The surface this antibody covers is built from helices bearing aromatic and aliphatic side chains, a polar connecting loop, and both ends of the chain. It belongs to an antitoxin VbhA domain-containing protein from Zetaproteobacteria.

Target: MSFSDSPYDSPQAWYAAAIARETMLAVEEIRRRQLLADAHNAANNIRDPEVLSDQRLYIHGYMELEEYQSYLFSKYSKG

Starting antibody Fv: VH: EVQLQQSGPELVKPGASVKMSCKASGYDFTSYFMHWVKQKPGQGLEWIGFINPKKGDTKYNEKFKGKATLTSDKSSSTAYMELSSLTSKDSAVYYCAREFIFIFAIAYWGQGTTLTVSS VL: DVLMTQTPLSLPVSLGDQASISCRSSQSSGNDNSNKALEWYLQKPGQSPKLLIYKASNRASGVPDRFSGSGSGTDFTLKISRVEAEDLGVYYCFQFSKNSATFGGGTKLEIK

Structure prediction before any mutation:
């Protein structure tokens, strides 16, 4: 998925579509992603509640990392 | 610890090309976009573009299309930028910089590579 | 795409002063999510840039609370409540757009 492409009309629509997906992520991988996010949040002082809420998309396997980064770009870029 | 180690300074003649490197360590190289930024002496920052090391796809500032080529090598965790048809206007410090995964920002910067194009 | 205009270009201060730096985006946000999507970076002399503020007002790691960011849409401000010697350098605002990414022209914070 390219940096500027979004398959959805809005970040809200993208989020809604993602959380509706059937995820097959193993509990151990969810834990690993949660630990990664916790370490990044602590190391970089990430405390914004909206940012933390969006991290669930990757942590729980609704999105893989590339899609998650594209989602954030779509959400936060002008235009 | 995330580290971006850039290649050493380059002194080149006009008309040549140069390829500089950015070796990443302390994280999964293919999981993050790598950005490149230009800074002329005593001037501000200009975004050049990024590469997705997992798929190799790129996006360029229009100003740098045809000038810069971004590549990467997964096996060595190294991103590259090649600048072609060099002129004195290309003399600058060039930074590689990694994107965050949990906020949309550029947080980890290399030390910069100084390019001098002298006649 | 987006042009980022910073003022002032140079900001001489005495240590302990308050400093205020403005960034104006040429493009309205157009949506709620991107209206606060503005970063601030500091480049100290001889160093690479470092992230200070993300999402207009959130301080990055190691950034003291004397730094505060505010604004949304087209007008953003970075304030330093009590300038210290370590704060000297050039401050850049930054935004992504769909087709590019843009730094502001920079504001040099220097001792009077």
């Amino acid at each position: 998925m390219s940096f500027s492409d979004s398959p959805y009309d809005s970040p809200q629509a993208w989020y809604a579509a993602a959380i509706a997906r059937e995820t097959m992520l193993a509990v151990e991988e969810i834990r690993r992603r949660q630990l990664l996010a916790d370490a990044h949040n602590a190391a970089n002082n990430i405390r914004d509640p909206e940012v933390l809420s969006d991290q669930r998309l990757y942590i729980h396997g609704y999105m893989e990392l590339e899609e998650y980064q594209s989602y954030l770009f779509s959400k936060y870029s002008k235009g | 610890e995330v580290q971006l180690q850039q290649s050493g300074p380059e002194l080149v003649k006009p008309g040549a090309s140069v390829k500089m490197s950015c070796k990443a360590s302390g994280y999964d190289f293919t999981s993050y976009f790598m950005h490149w930024v230009k800074q002329k002496p005593g001037q501000g920052l200009e975004w050049i573009g990024f590469i997705n090391p997992k798929k190799g796809d790129t996006k360029y500032n229009e100003k740098f299309k045809g000038k810069a080529t971004l590549t990467s090598d997964k096996s060595s965790s190294t991103a590259y930028m090649e600048l072609s048809s060099l002129t004195s206007k290309d003399s600058a410090v060039y930074y590689c910089a990694r994107e965050f995964i949990f906020i949309f920002a550029i947080a980890y910067w290399g030390q910069g590579t100084t390019l001098t194009v002298s006649s | 795409d987006v042009l980022m205009t910073q003022t002032p270009l140079s900001l001489p201060v005495s240590l302990g002063d308050q400093a205020s730096i403005s960034c104006r985006s040429s493009q309205s946000s157009g949506n709620d999510n991107s209206n606060k999507a503005l970063e601030w970076y500091l480049q100290k002399p001889g160093q690479s840039p470092k992230l200070l503020i993300y999402k207009a007002s959130n301080r990055a790691s190691g950034v003291p609370d004397r730094f505060s960011g505010s604004g949304s849409g087209t007008d953003f401000t970075l304030k330093i409540s009590r300038v210290e010697a370590e704060d000297l350098g050039v401050y850049y605002c930054f935004q992504f757009s769909k087709n590019s990414a843009t730094f502001g022209g920079g504001t040099k914070l220097e001792i009077k």

Numbering runs sequentially along each chain. Every structure here is a model, and every verdict on binding is computed from it rather than measured. Each variant is built on the best design so far, the incumbent, and compared with it.

The first variant combines heavy-chain F102->R/F104->L with light-chain F96->H. In CDR-H3, F102 nestles among the target's L36, A37, H40, Q55, Y58 and Y68, and F104 rests on L72 and F73. Light-chain F96 meets the target's F73, S77 and K78. Once these mutations are made, the predicted interaction is badly undermined. No reliable pose emerges. Burying arginine's charge in a largely nonpolar pocket could be costly, but any of the mutations might contribute.

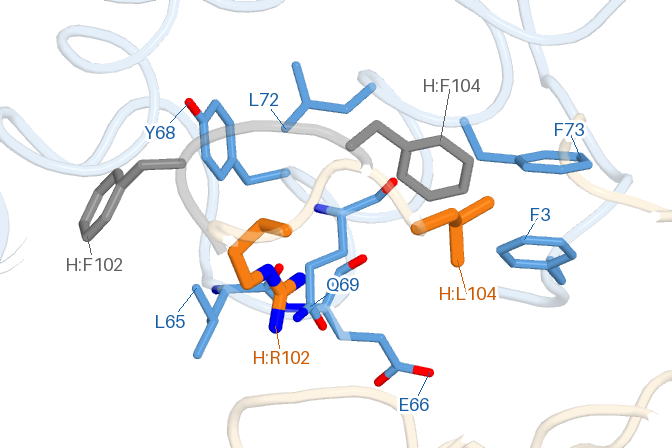
Heavy-chain F102->R/F104->L laid onto the incumbent's pose near target Y68, L72 and F73, with old side chains gray, new ones orange and target residues blue. Throughout, dashed lines are the polar contacts of just the one model drawn; a bond that most other predictions lack is treated as absent in the text.

Next comes heavy-chain Y32->H/I103->T with light-chain S29->L. I103 sits against the target's I46 and V51, while Y32 and S29 only graze its Q69 and K78, respectively. The computed call is weaker binding. The model cannot place this variant with confidence. Threonine's smaller, more polar side chain may suit that greasy patch poorly, though its effect is not isolated.

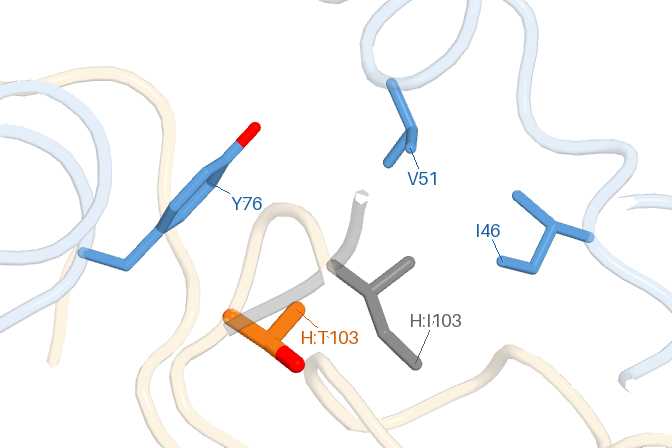
Heavy-chain I103->T laid onto the incumbent's pose, with target I46, V51 and Y76.

Heavy-chain N52->R replaces a CDR-H2 asparagine that hydrogen-bonds to the target's E66. Taken alone, this variant may well bind more tightly, the model predicts, and it becomes the incumbent. Arginine reaches the target's N-terminus, hydrogen-bonding to the M1 backbone and lying against F3. Its length, and its positive charge near E66, plausibly outweigh some packing lost in CDR-H3.

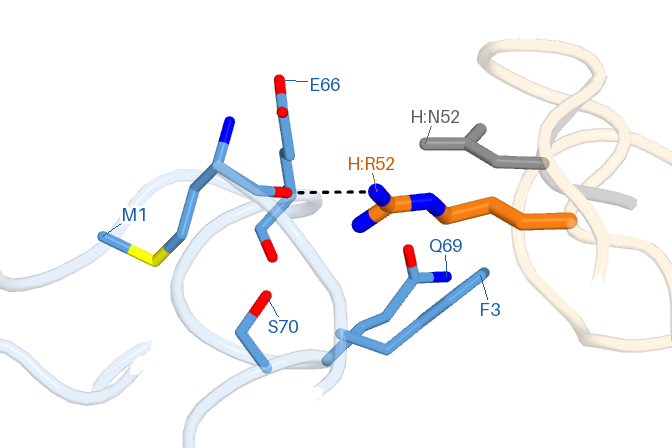
Heavy-chain N52->R with target M1, F3 and E66.

Heavy-chain R52->Y puts a ring in place of that arginine and its contacts with the target's M1 and F3. With tyrosine, the binder likely ranks below the incumbent in predicted affinity. The ring leans on the target's E66, and the position's N-terminal contacts disappear. Bulk apparently cannot substitute for a flexible, charged side chain.

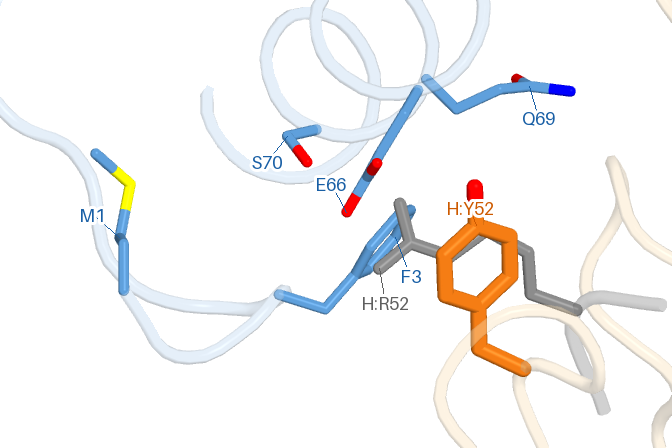
Heavy-chain R52->Y with target M1, F3 and E66.

Heavy-chain I101->L/F104->L changes CDR-H3 residues that currently touch the target's L65 and F73, respectively. Once the pair is in, the modelled interaction is strengthened, and both leucines are carried forward. L101 spans the target's L36, H40 and L65, with a backbone hydrogen bond to Q69, while L104 fits against L72, F73 and Y76. Shape seems to matter more than size here, although the credit belongs to the pair.

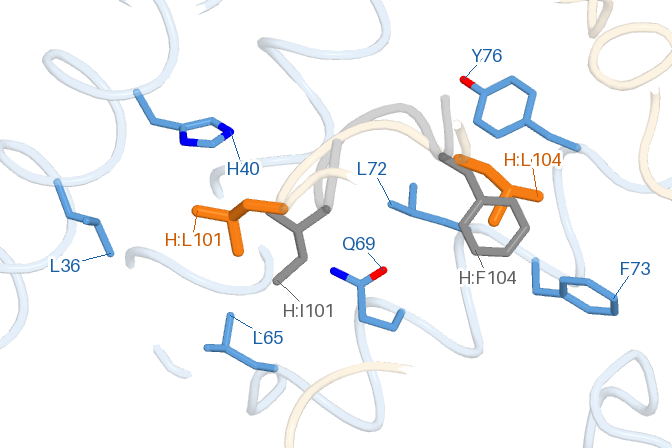
Heavy-chain I101->L/F104->L with target L36, H40, L65, L72, F73 and Y76.

Heavy-chain Y32->H/R52->N alters a tyrosine resting on the target's Q69 and the arginine, which now forms a salt bridge with E66. The prediction is a loss of affinity. Histidine and asparagine only brush those partners. Losing the salt bridge is a reasonable explanation, given arginine's earlier advantage over asparagine, but H32 may share the blame.

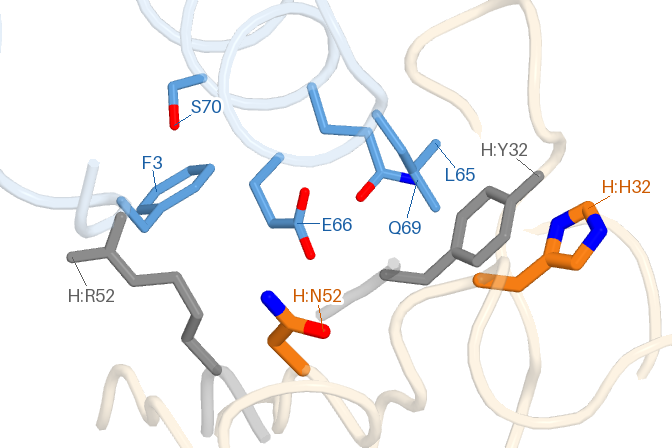
Heavy-chain Y32->H/R52->N with target F3, E66 and Q69.

Another variant joins heavy-chain D57->S/L104->D to light-chain F96->Y. D57 has no stable partner, L104 lies on the target's L72, F73 and Y76, and F96 touches F73 and S77 while pairing backbones with K78. This combination is expected to bind less tightly. Y96 keeps the old contacts and S57 skims the target's F3 and D5, but D104 holds only L72. A carboxylate on a hydrophobic patch is the natural suspect.

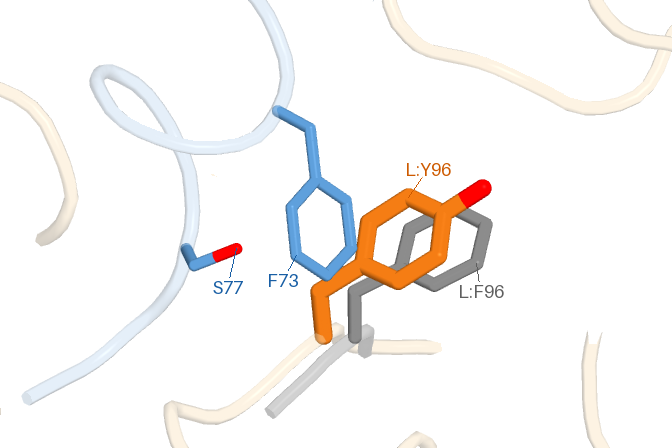
Light-chain F96->Y with target F73 and S77.

Light-chain F96->Y is then tried by itself, at the same CDR-L3 site beside the target's F73, S77 and K78. The binder now likely ranks above the incumbent in predicted affinity and takes its place. Tyrosine makes the same contacts as phenylalanine, while heavy-chain contacts shuffle around the target's E66 and Q69. Nothing in these clearly explains the gain.

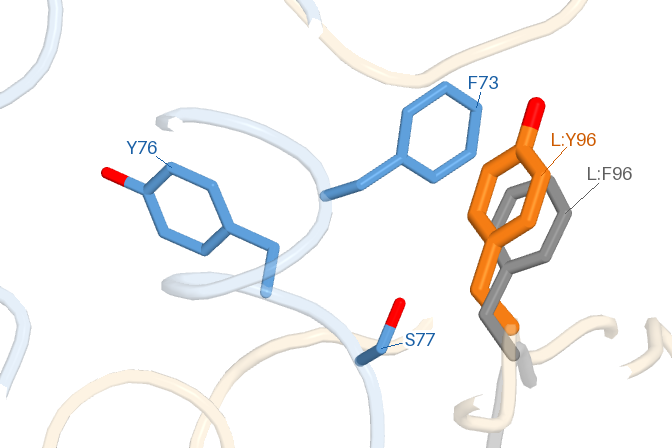
Light-chain F96->Y with target F73, Y76 and S77.

Heavy-chain R52->D reverses the charge of a residue that here touches the target's F3 and E66 and hydrogen-bonds to Q69. Once it is made, the predicted interaction is severely weakened. Aspartate still meets F3 but sits close to the negative E66. Repulsion would explain why this setback is larger than with neutral tyrosine or asparagine.

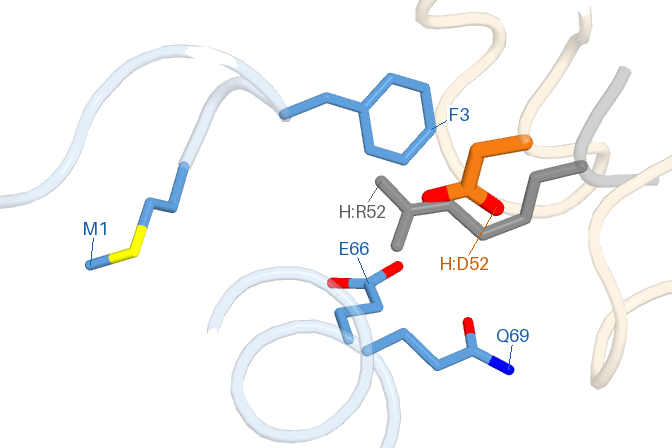
Heavy-chain R52->D with target F3, E66 and Q69.

Heavy-chain D57->S returns on its own, with the aspartate now lying against the target's F3. The computed call is essentially unchanged binding, so the incumbent stays. Serine finds no lasting contact, suggesting that this position contributes little. With both its companions now tested separately, heavy-chain L104->D looks still more like the cause of the earlier loss.

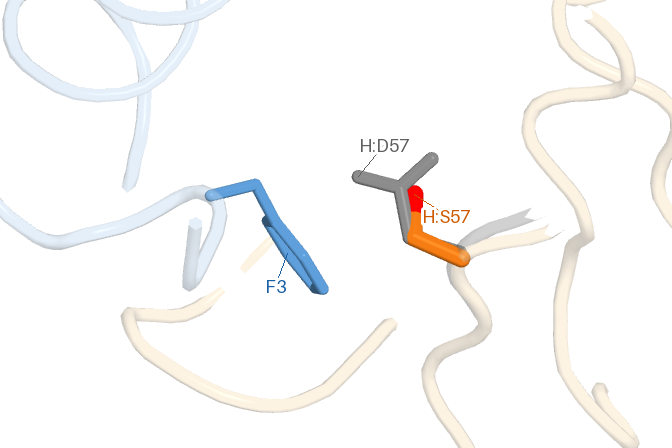
Heavy-chain D57->S with target F3.

Heavy-chain F102->S removes the ring seated among the target's A37, H40, Q55, Y58 and Y68. Taken alone, this variant is predicted to bind less tightly. Serine makes only glancing contact with the surrounding residues, and presumably leaves much of the pocket empty.

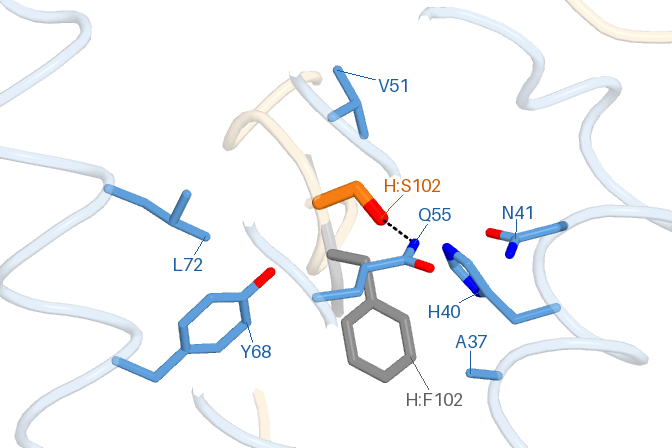
Heavy-chain F102->S with target A37, H40, Q55 and Y68.

In CDR-H1, heavy-chain S31->D/Y32->H changes a serine whose backbone hydrogen-bonds to the target's Q69 and a tyrosine that currently has no steady partner. With this pair, the binder likely ranks higher in modelled affinity, and both mutations are kept. D31 settles against the target's L65, and H32 just reaches Q69. These modest contacts do not account for the improvement. H32 also appeared in variants that lost, a reminder that a group's result need not apply to each member.

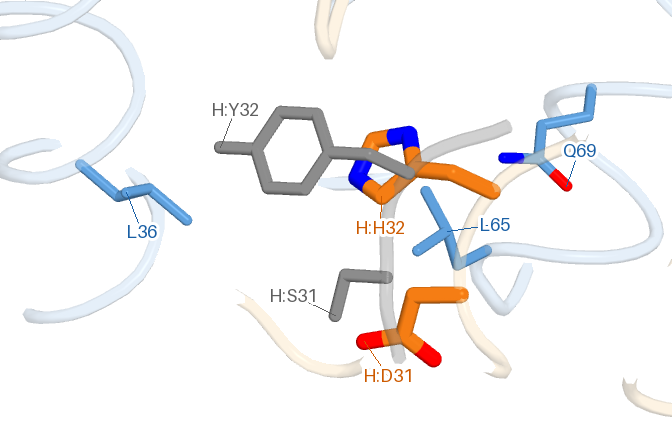
Heavy-chain S31->D/Y32->H with target L36, L65 and Q69.

Heavy-chain D31->E/F102->M lengthens the acid beside the target's L65 and replaces the ring in the pocket between H40 and Y68. Once both are made, the computed interaction is sharply undermined. E31 retains L65 and adds a backbone hydrogen bond to Q69, but M102 keeps only Q55 and Y68. Neighboring heavy-chain L101 slips off the target's L36 and H40. The pocket probably prefers a broad, flat ring to a flexible chain, though the mutations are not separated.

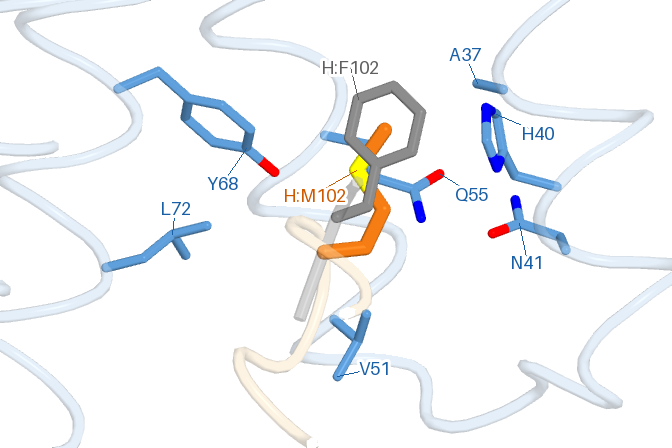
Heavy-chain F102->M with target A37, H40, Q55 and Y68.

Heavy-chain D31->Y comes with light-chain S34->D/S97->L. D31 touches the target's L65, S34 rests on Y76, and S97 grazes S77 and K78. The prediction is much weaker binding. Y31 keeps L65, and Y31 and L97 make backbone hydrogen bonds to the target's Q69 and S77, respectively. However, D34 loses its grip, and heavy-chain R52 gives up its salt bridge with E66. Those losses may outweigh the new bonds, with no single mutation clearly responsible.

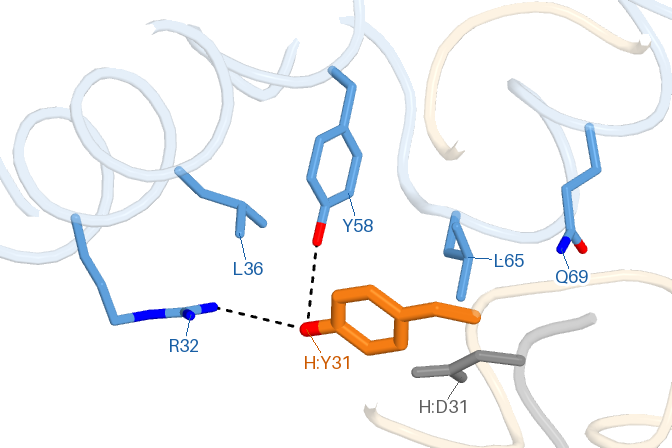
Heavy-chain D31->Y with target L36, Y58, L65 and Q69.

Heavy-chain I103->L is combined with light-chain A37->Y/K98->R. I103 contacts the target's I46 and V51, light-chain A37 touches Y76, and K98 lies on G79 while pairing backbones with K78. This variant is expected to bind more tightly and becomes the incumbent. L103 keeps I46, and R98 keeps the backbone pairing. Y37 lies against the target's K75 and Y76 and hydrogen-bonds to E50. A ring that both fills space and offers a hydroxyl is an attractive explanation, but it is never tested alone.

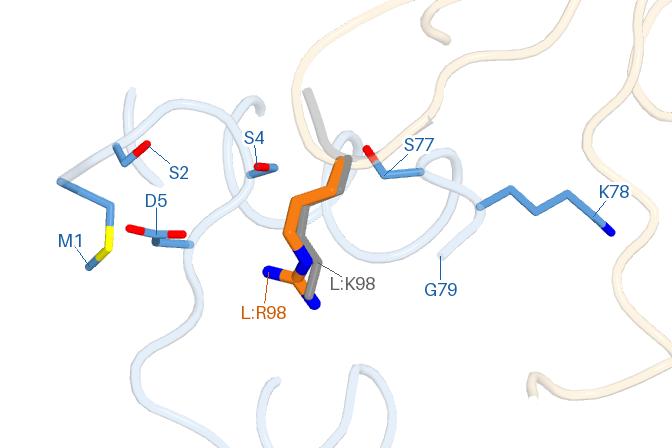
Light-chain K98->R with target S77, K78 and G79.

Heavy-chain L104->G strips away the side chain covering the target's L72, F73 and Y76. With glycine, the binder likely ranks far below the incumbent in predicted affinity. Only a faint touch on Y76 remains, and the position's backbone hydrogen bond to it is gone. Lost hydrophobic burial, perhaps with a floppier loop, fits the result.

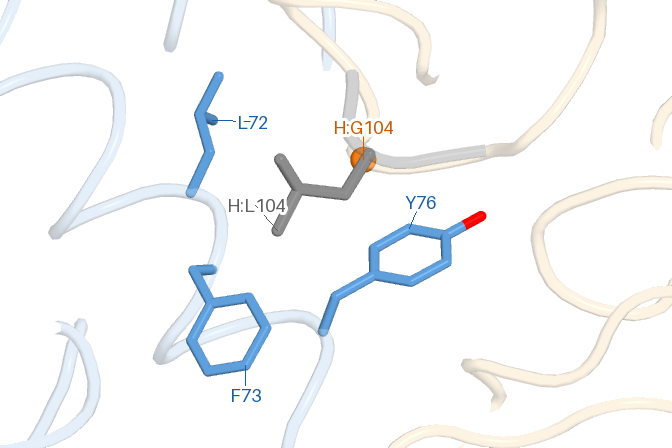
Heavy-chain L104->G with target L72, F73 and Y76.

Heavy-chain D31->G/L104->E changes that same leucine, along with the aspartate that touches the target's L65 and bonds to Q69 through its backbone. Once these mutations are made, the predicted interaction is greatly weakened. No trustworthy pose is available to inspect. Glutamate would put charge on the nonpolar patch, echoing the aspartate variant, though G31 could also contribute.

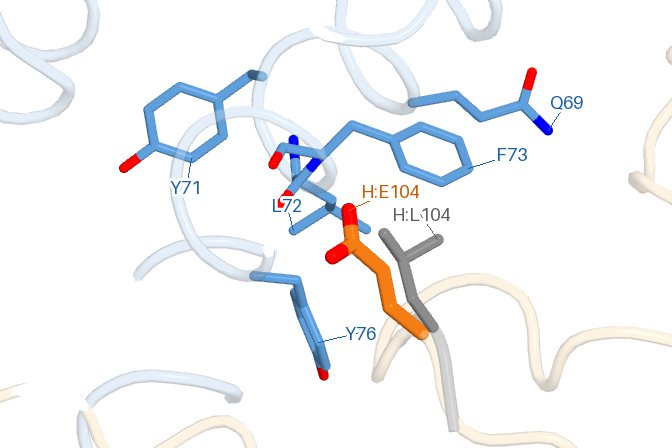
Heavy-chain L104->E laid onto the incumbent's pose, with target L72, F73 and Y76.

The best design overall is therefore the incumbent carrying heavy-chain S31->D/Y32->H/N52->R/I101->L/I103->L/F104->L and light-chain A37->Y/F96->Y/K98->R. It has a confidently modelled interface and is predicted to bind far better than the starting antibody.

Its sequence: VH: EVQLQQSGPELVKPGASVKMSCKASGYDFTDHFMHWVKQKPGQGLEWIGFIRPKKGDTKYNEKFKGKATLTSDKSSSTAYMELSSLTSKDSAVYYCAREFLFLLAIAYWGQGTTLTVSS VL: DVLMTQTPLSLPVSLGDQASISCRSSQSSGNDNSNKYLEWYLQKPGQSPKLLIYKASNRASGVPDRFSGSGSGTDFTLKISRVEAEDLGVYYCFQYSRNSATFGGGTKLEIK

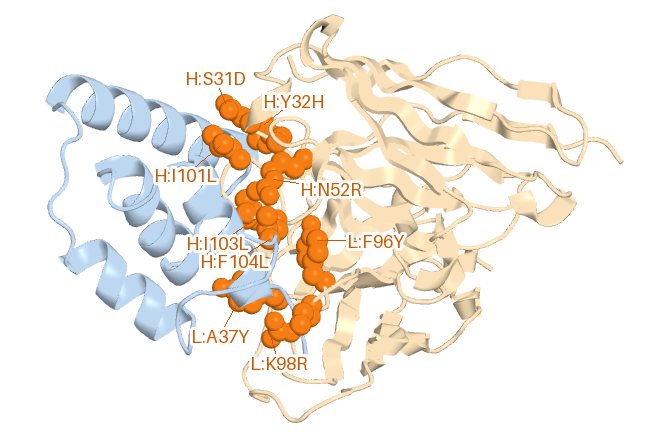
The whole final complex, with the target pale blue, the binder pale orange, and side chains that differ from the start as orange spheres.

For this target, the predictions favor a hydrophobic CDR-H3 at the center of the interface. Heavy-chain position 102 does best with phenylalanine in the pocket formed by the target's A37, H40, Q55, Y58 and Y68, and position 104 with leucine over L72, F73 and Y76. Leucines at heavy-chain 101 and 103 meet the target's L36 and I46, although each arrived with other mutations. At the rim, the models prefer a long, positive side chain at heavy-chain 52, within reach of the target's E66 and F3.

On the light chain, tyrosine is favored at 96, beside the target's F73, and tentatively at 37, between E50 and Y76. The best model also retains light-chain K55's salt bridges to the target's D48 and E50, and backbone bonds from CDR-L3 to its C-terminal tail. Heavy-chain 57 appears forgiving. The predictions argue against an acid at heavy-chain 52, against giving up the ring at 102, and against glycine or negative charge at 104.